# Mutating a nanobody against a GYF domain-containing protein

A tryptophan sits on a helix of our target, a GYF domain-containing protein from an unclassified Caudoviricetes virus. Beside it run a tyrosine and several leucines, with a cluster of acidic residues farther along. The binder is a nanobody, numbered sequentially rather than by an antibody scheme. Every structure and outcome here is computed, and none has been measured.

Target sequence: MKIALDYDGTYTQDPEIWDLFLYNFWQRGHDVRVVTHRHAELDKIEDLPLGTQIIYTDGVAKKWYCEHREPFWVPDIWIDDKPKGILENGPLDMETIQKWRDNGYK

Starting nanobody: QVQLVESGGGLVQAGASLRLSCAASGSLVNNRSSIYGWYRQAPGKQRELVAAIFVRSDSTNYADSVKGRFTISRDRAKNMVYLQMNSLKPEDTAVYYCNFLLPMPGNPIDSWGQGTQVTVSS

Here is the predicted structure of the unmutated complex.
């Protein structure tokens, strides 16, 4: 299975149990990756098991991003405390809007 | 790459105490996602978890059979893991193993020491 695990509000609520989740699923050959609205350069995730793959969507709806941006990795299962962010862009703020305009993000 | 060396086993009378030590070496011994454990295996039985400690928080878990008698602890500066075993019973007789687990995709680090014998006579 390909499983997208959210970070903020999901993993961060109990990192120890999620580390065991990641271990058990990886040992069974499942592809579990973190998919986050965070920005890779401005809000880098530092606290995950070594080698965890992370997809940063920079506030873009997670499903659309996974389908249209490298590495084109589309999960079968989403684990997320705010499931609206799978189909909708994250909250708009002036800093995020300015960053998108400066870098050509949608 | 993590190497573990246990010490402190021996022969003791029921009711006695022993302290097991595990010296950990390697670049990842303090990684926040890692877990140290003490396991034991008696002859003819499966290896069982005795106690575990999470590097992230120093939170601990114990097998029901050892709760209140055994304490797992760490010295972060010395990269040591300890198992204090009090009120030892003959059923605690086993080879005790130190374990280090670091979850990673593909190739987790799951390292074991050589084991140390604990024998509790009645």
């Amino acid at each position: 299975m390909k499983i997208a695990l959210d970070y903020d509000g999901t993993y961060t609520q109990d990192p120890e149990i999620w580390d065991l989740f990641l271990y058990n699923f990886w040992q069974r050959g499942h592809d579990v990756r973190v998919v986050t609205h965070r920005h890779a350069e401005l809000d880098k995730i530092e606290d995950l098991p070594l080698g965890t793959q992370i997809i940063y969507t920079d506030g873009v709806a997670k499903k659309w991003y996974c389908e249209h941006r490298e590495p084109f990795w589309v999960p079968d299962i989403w684990i997320d405390d705010k499931p609206k962010g799978i189909l909708e862009n994250g909250p708009l703020d002036m800093e995020t809007i300015q960053k998108w305009r400066d870098n050509g993000y949608k | 790459q993590v190497q573990l060396v246990e010490s402190g086993g021996g022969l003791v009378q029921a009711g006695a105490s022993l302290r097991l030590s595990c010296a950990a070496s390697g670049s990842l011994v303090n990684n926040r996602s890692s877990i140290y454990g003490w396991y034991r295996q008696a002859p003819g039985k499966q290896r069982e978890l005795v106690a575990a400690i999470f590097v992230r928080s120093d939170s601990t878990n114990y097998a029901d059979s050892v709760k209140g008698r055994f304490t797992i602890s760490r010295d972060r500066a010395k990269n040591m893991v300890y198992l204090q075993m009090n009120s030892l019973k003959p059923e605690d007789t086993a080879v005790y193993y130190c374990n280090f687990l670091l979850p990673m995709p593909g190739n987790p680090i799951d390292s074991w020491g050589q084991g140390t014998q604990v024998t509790v006579s009645s």

At the start, the nanobody's CDR1 and CDR2 loops meet target Glu16, Asp19 and Asp47, while CDR3 lies across target Tyr23, Trp26 and Leu50. Each round mutates the best design so far and is judged against it.

1. Does p.Leu101Asn/p.Pro105Val improve binding to the target? No, predicted binding is much worse. In CDR3, Leu101 rested on target Tyr23, and Pro105 on target Trp26 and Gly51. The variant has no reliable pose, so its contacts are unknown, but polar asparagine may be a poor partner for the tyrosine ring.

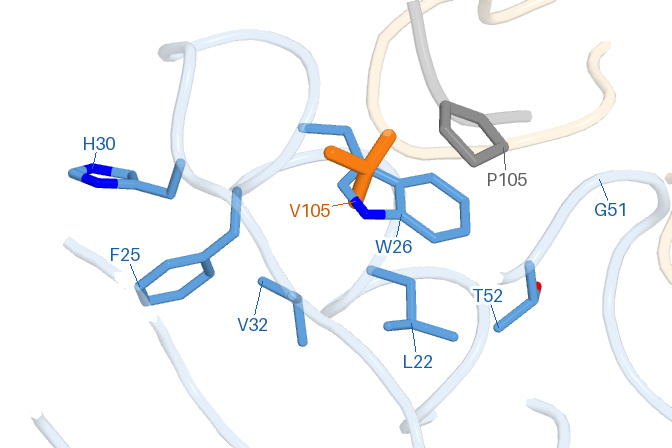
p.Pro105Val on the earlier pose near target Trp26 and Gly51, with the old side chain gray, the new one orange and target residues blue. Only one of the repeated predictions is pictured each time, with dashes for its possible hydrogen bonds; the text goes by what most predictions agree on, which may be fewer bonds.

2. With p.Ser57Arg/p.Pro103Leu, is binding tightened or loosened? Tightened greatly, by the look of the prediction. Pro103 touched only target Tyr23, whereas Leu103 also reaches target Asp19 and Leu20, plausibly burying more of the helix. In CDR2, Arg57 gives up serine's hydrogen bond and merely grazes target Glu16, though its charge suits the area. The Gly106 backbone gains a hydrogen bond to target Gln27, while Ile35 and Met104 lose packing. Both mutations carry forward, sharing the credit.

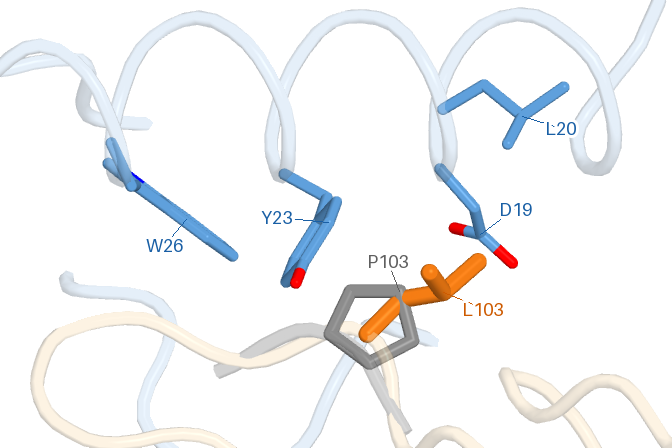
p.Pro103Leu beside target Asp19, Leu20 and Tyr23.

3. Does p.Leu102Glu/p.Pro105Glu make the nanobody stick better? No, it is expected to bind far worse. Leu102 brushed target Tyr23 and Leu50, and Pro105 lay against target Trp26. Neither glutamate finds a lasting contact, the pose shifts, and Gly106 and Pro108 let go of target Gln27. Two negative charges probably sit badly by a greasy patch on an acidic surface.

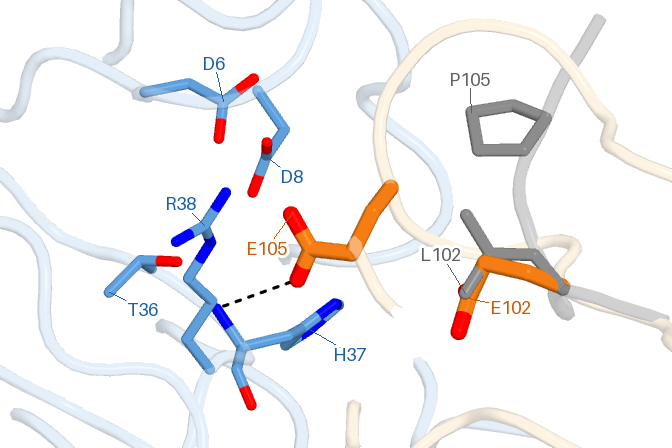
p.Leu102Glu/p.Pro105Glu, with the old binder laid onto the new pose, near target Asp6, Asp8, His37 and Arg38.

4. Does p.Met104Leu/p.Pro108Met improve binding? No, the prediction is far worse, with no dependable pose. Met104 only skimmed the patch around target Trp26, but Pro108 nestled against target Tyr23 and Gln27. Both replacements are hydrophobic, so shape or the loss of proline's stiffness may be the trouble.

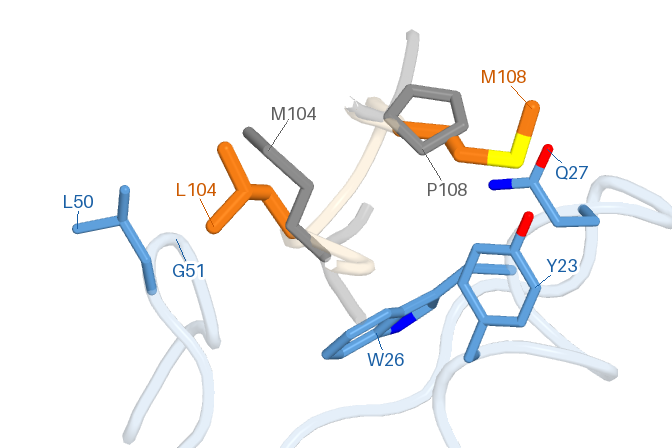
p.Met104Leu/p.Pro108Met on the earlier pose, by target Tyr23, Trp26, Gln27 and Leu50.

5. Does p.Arg56Glu/p.Leu103Phe tighten or loosen binding? It appears to loosen it sharply, and no convincing complex is modelled. Arg56 in CDR2 formed salt bridges with target Asp19 and Asp47, hydrogen-bonded to target Tyr11 and leaned on target Pro15. Glutamate would face like charges there, and phenylalanine may crowd the helix where Leu103 fitted.

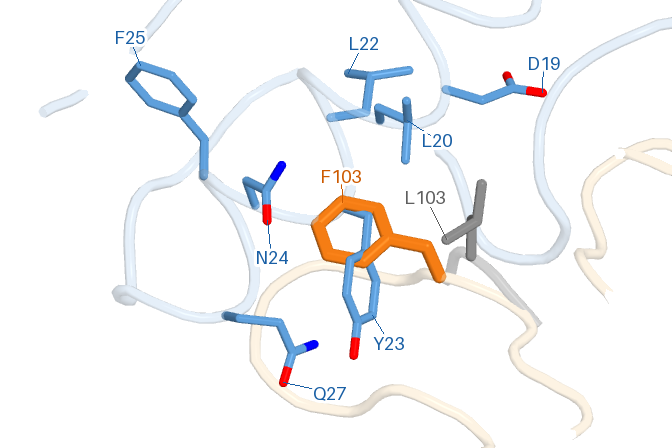
p.Leu103Phe on the earlier pose, by target Asp19, Leu20 and Tyr23.

6. Would the nanobody stick better with p.Arg56Asn/p.Pro105Gly? No, computed binding falls steeply and the pose becomes uncertain. Asparagine can hydrogen-bond but lacks the reach and charge that Arg56 offered the target's aspartates. Glycine leaves no side chain where Pro105 covered target Trp26.

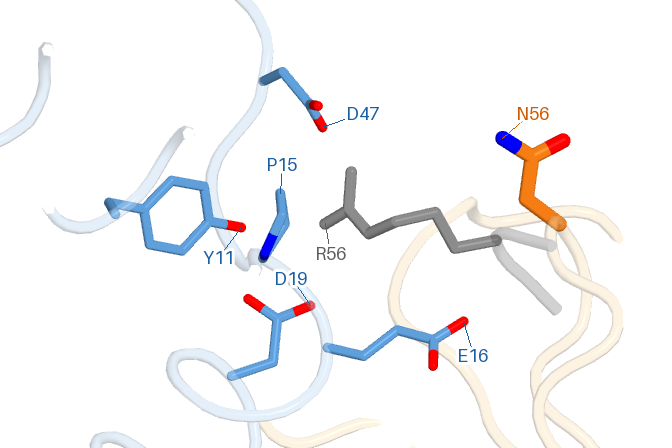
p.Arg56Asn on the earlier pose, by target Tyr11, Asp19 and Asp47.

7. Is binding improved by p.Arg32Leu/p.Arg56Phe? No, it is predicted to be much weaker, with no settled pose. Arg32 in CDR1 only grazed target Asp19 and Asp47 at this stage, while Arg56 paired with both. Swapping two positive charges for hydrophobic groups likely leaves those carboxylates without partners.

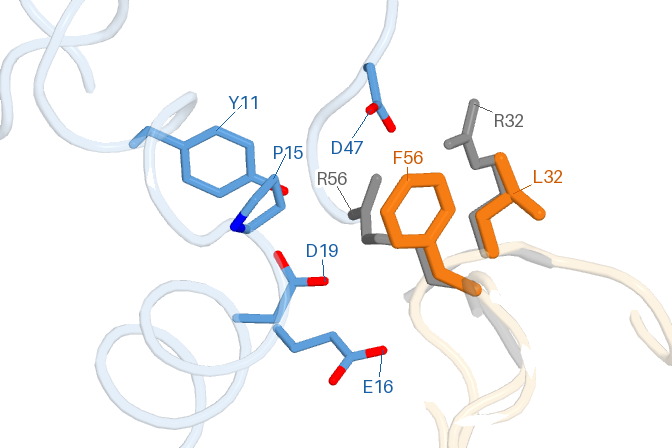
p.Arg32Leu/p.Arg56Phe on the earlier pose, by target Tyr11, Asp19 and Asp47.

8. With p.Phe54Lys/p.Pro108Gln, is binding tighter or looser? Far looser, the model suggests, and it cannot place the nanobody reliably. Phe54 in CDR2 lay against target Glu16 and Leu20, and Pro108 against target Tyr23 and Gln27. Lysine's charge might suit the glutamate, but both changes trade a ring for a flexible polar chain, which may pack less well.

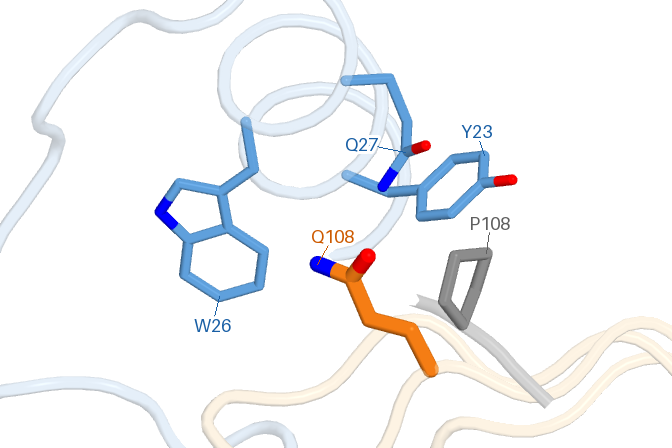
p.Pro108Gln on the earlier pose, by target Tyr23, Trp26 and Gln27.

9. Does p.Arg56Met/p.Met104Phe help the nanobody stick? No, predicted binding drops heavily, without a trustworthy pose. Methionine keeps much of Arg56's length but cannot form its salt bridges, which again points to charge. The effect of an aromatic ring at the lightly touching position 104 cannot be separated out.

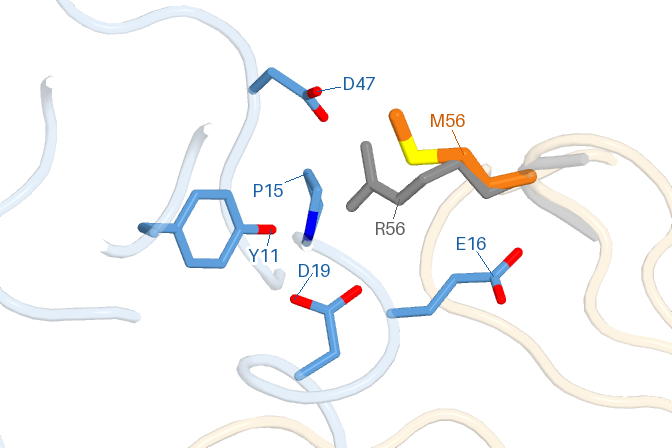
p.Arg56Met on the earlier pose, by target Tyr11, Asp19 and Asp47.

10. Does p.Leu103Ser/p.Pro108Asn improve binding? No, it is modelled as far worse, and no clear pose emerges. Leu103 and Pro108 both pressed on target Tyr23. Small polar replacements would presumably leave that ring and nearby target Leu20 poorly covered.

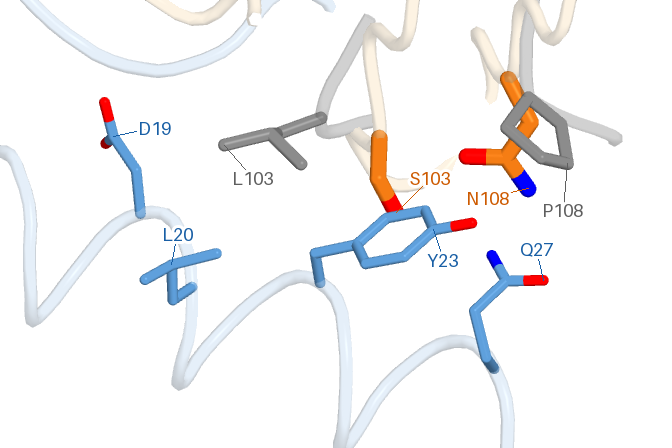
p.Leu103Ser/p.Pro108Asn on the earlier pose, by target Asp19, Leu20, Tyr23 and Gln27.

11. With p.Ser59His/p.Pro105Arg, is binding tightened or loosened? Tightened, going by the prediction. Arg105 keeps proline's packing on target Trp26 and Gly51, and both touches and hydrogen-bonds to target Gln53. Its backbone also bonds to that of target Leu50, against which Met104 packs again. Arginine's long stem and polar tip seem to suit this edge of the site. In CDR2, His59 rests on target Glu16 in place of serine's hydrogen bond. Both mutations are kept.

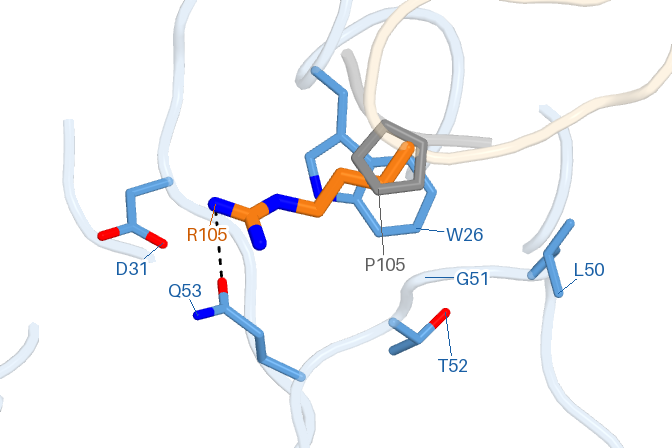
p.Pro105Arg among target Trp26, Leu50, Gly51 and Gln53.

12. Does p.Arg32Tyr/p.Leu101Met make the nanobody stick better? No, it is expected to bind worse. Arg32, now salt-bridged to target Asp47, becomes a tyrosine that simply leans on it, and Met101 makes only glancing contact with target Tyr23, where leucine packed. A new hydrogen bond from Arg56 to the backbone of target Asp47 apparently cannot compensate.

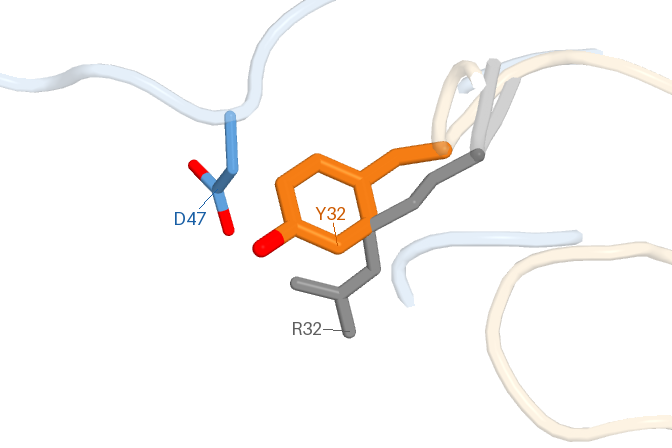
p.Arg32Tyr beside target Asp47.

13. Does p.Ser33Gly/p.Gly106Arg improve binding? No, the computed result is much worse and the pose is in doubt. Ser33 in CDR1 hydrogen-bonded to target Asp19 and touched target Pro49, and glycine removes its hydroxyl. Gly106 bonded to target Gln27 through its backbone, an arrangement a large side chain may disturb.

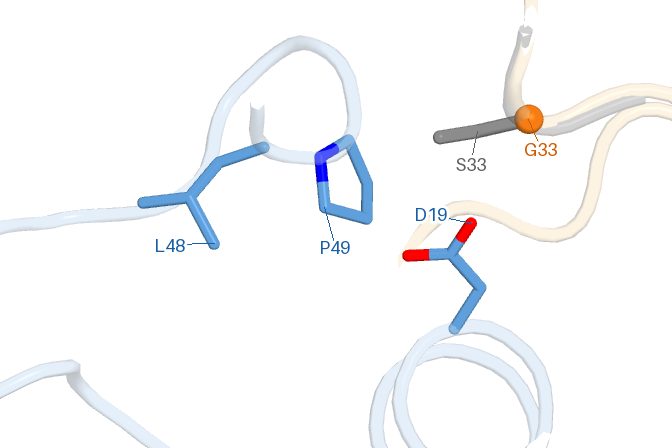
p.Ser33Gly on the earlier pose, by target Asp19, Leu48 and Pro49.

14. Is binding tightened or loosened by p.Arg57Leu/p.Pro108Lys? Greatly loosened, it seems from the model, which finds no firm pose. Arg57 was hydrogen-bonding to target Glu16 through its backbone. Leucine could do that too, but it removes a positive charge from an acidic area, while lysine sacrifices Pro108's ring against target Tyr23.

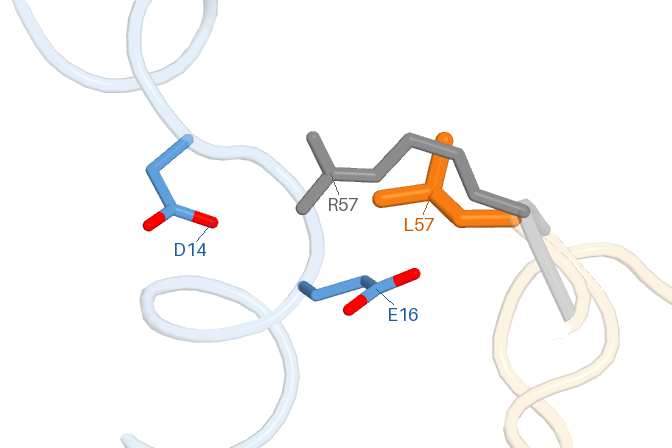
p.Arg57Leu on the earlier pose, by target Asp14 and Glu16.

15. Would p.Arg32Thr/p.Ser33Arg make the nanobody stick better? No, predicted binding is far worse. Arg33 does make salt bridges with target Asp19 and Asp47 and a hydrogen bond to target Tyr11. But Thr32 loses touch with the target, Arg56 loses its own bond to target Tyr11, and Phe54 comes off target Glu16 and Leu20. The new arginine appears to compete for a spot Arg56 already fills.

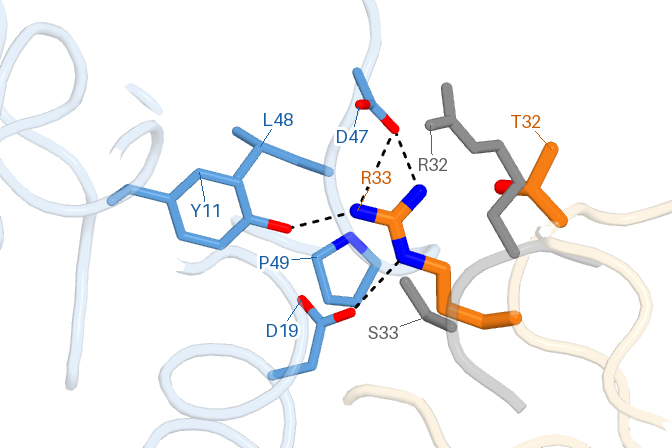
p.Arg32Thr/p.Ser33Arg near target Tyr11, Asp19, Asp47 and Pro49.

16. Does p.Asn31Asp/p.His59Ser improve binding? Yes, the prediction improves, and both mutations stay. Ser59 trades histidine's packing for the original hydrogen bond to target Glu16, a natural pairing of hydroxyl and carboxylate. Position 31 in CDR1 has no stable target contact before or after, so contacts cannot explain any part it plays.

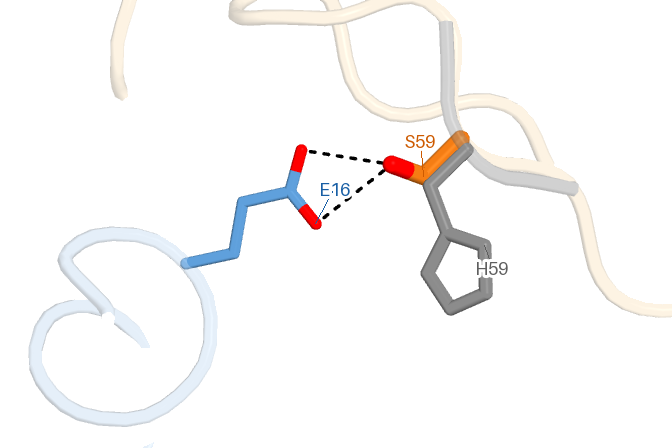
p.His59Ser beside target Glu16.

The best design overall comes from round 16 and carries p.Asn31Asp/p.Ser57Arg/p.Pro103Leu/p.Pro105Arg. It is predicted to bind far better than the starting nanobody, with a confidently modelled interface in which Arg57 now forms salt bridges with target Asp14 and Glu16.

Final nanobody: QVQLVESGGGLVQAGASLRLSCAASGSLVNDRSSIYGWYRQAPGKQRELVAAIFVRRDSTNYADSVKGRFTISRDRAKNMVYLQMNSLKPEDTAVYYCNFLLLMRGNPIDSWGQGTQVTVSS

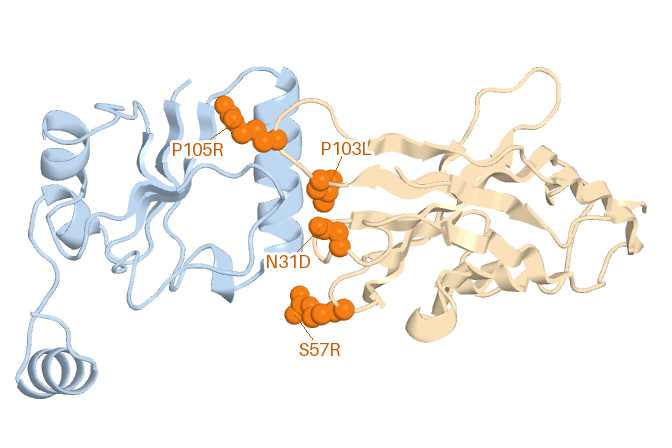
The whole final complex, target pale blue and binder pale orange, with side chains that differ from the start as orange spheres.

So what does this target want? Mutations always came in pairs, so each preference is an inference. At the acidic end, the predictions favor arginines at nanobody positions 32, 56 and 57, with Arg56 spanning target Asp19 and Asp47. They favor small hydroxyls at 33 and 59 for target Asp19 and Glu16, and Phe54 over target Leu20.

Along the helix, they favor nonpolar packing from Leu101, Leu103 and Pro108 around target Tyr23, with Met104 on target Leu50 and Gly106 bonding to target Gln27. At 105 they favor arginine, long enough to lie on target Trp26 and reach target Gln53.

They argue against replacing Arg56 or Pro108, since every variant that did so fared far worse. They also discourage glutamates in the middle of CDR3, small polar residues against target Tyr23, and a bulky residue at 33, even one that makes attractive contacts of its own.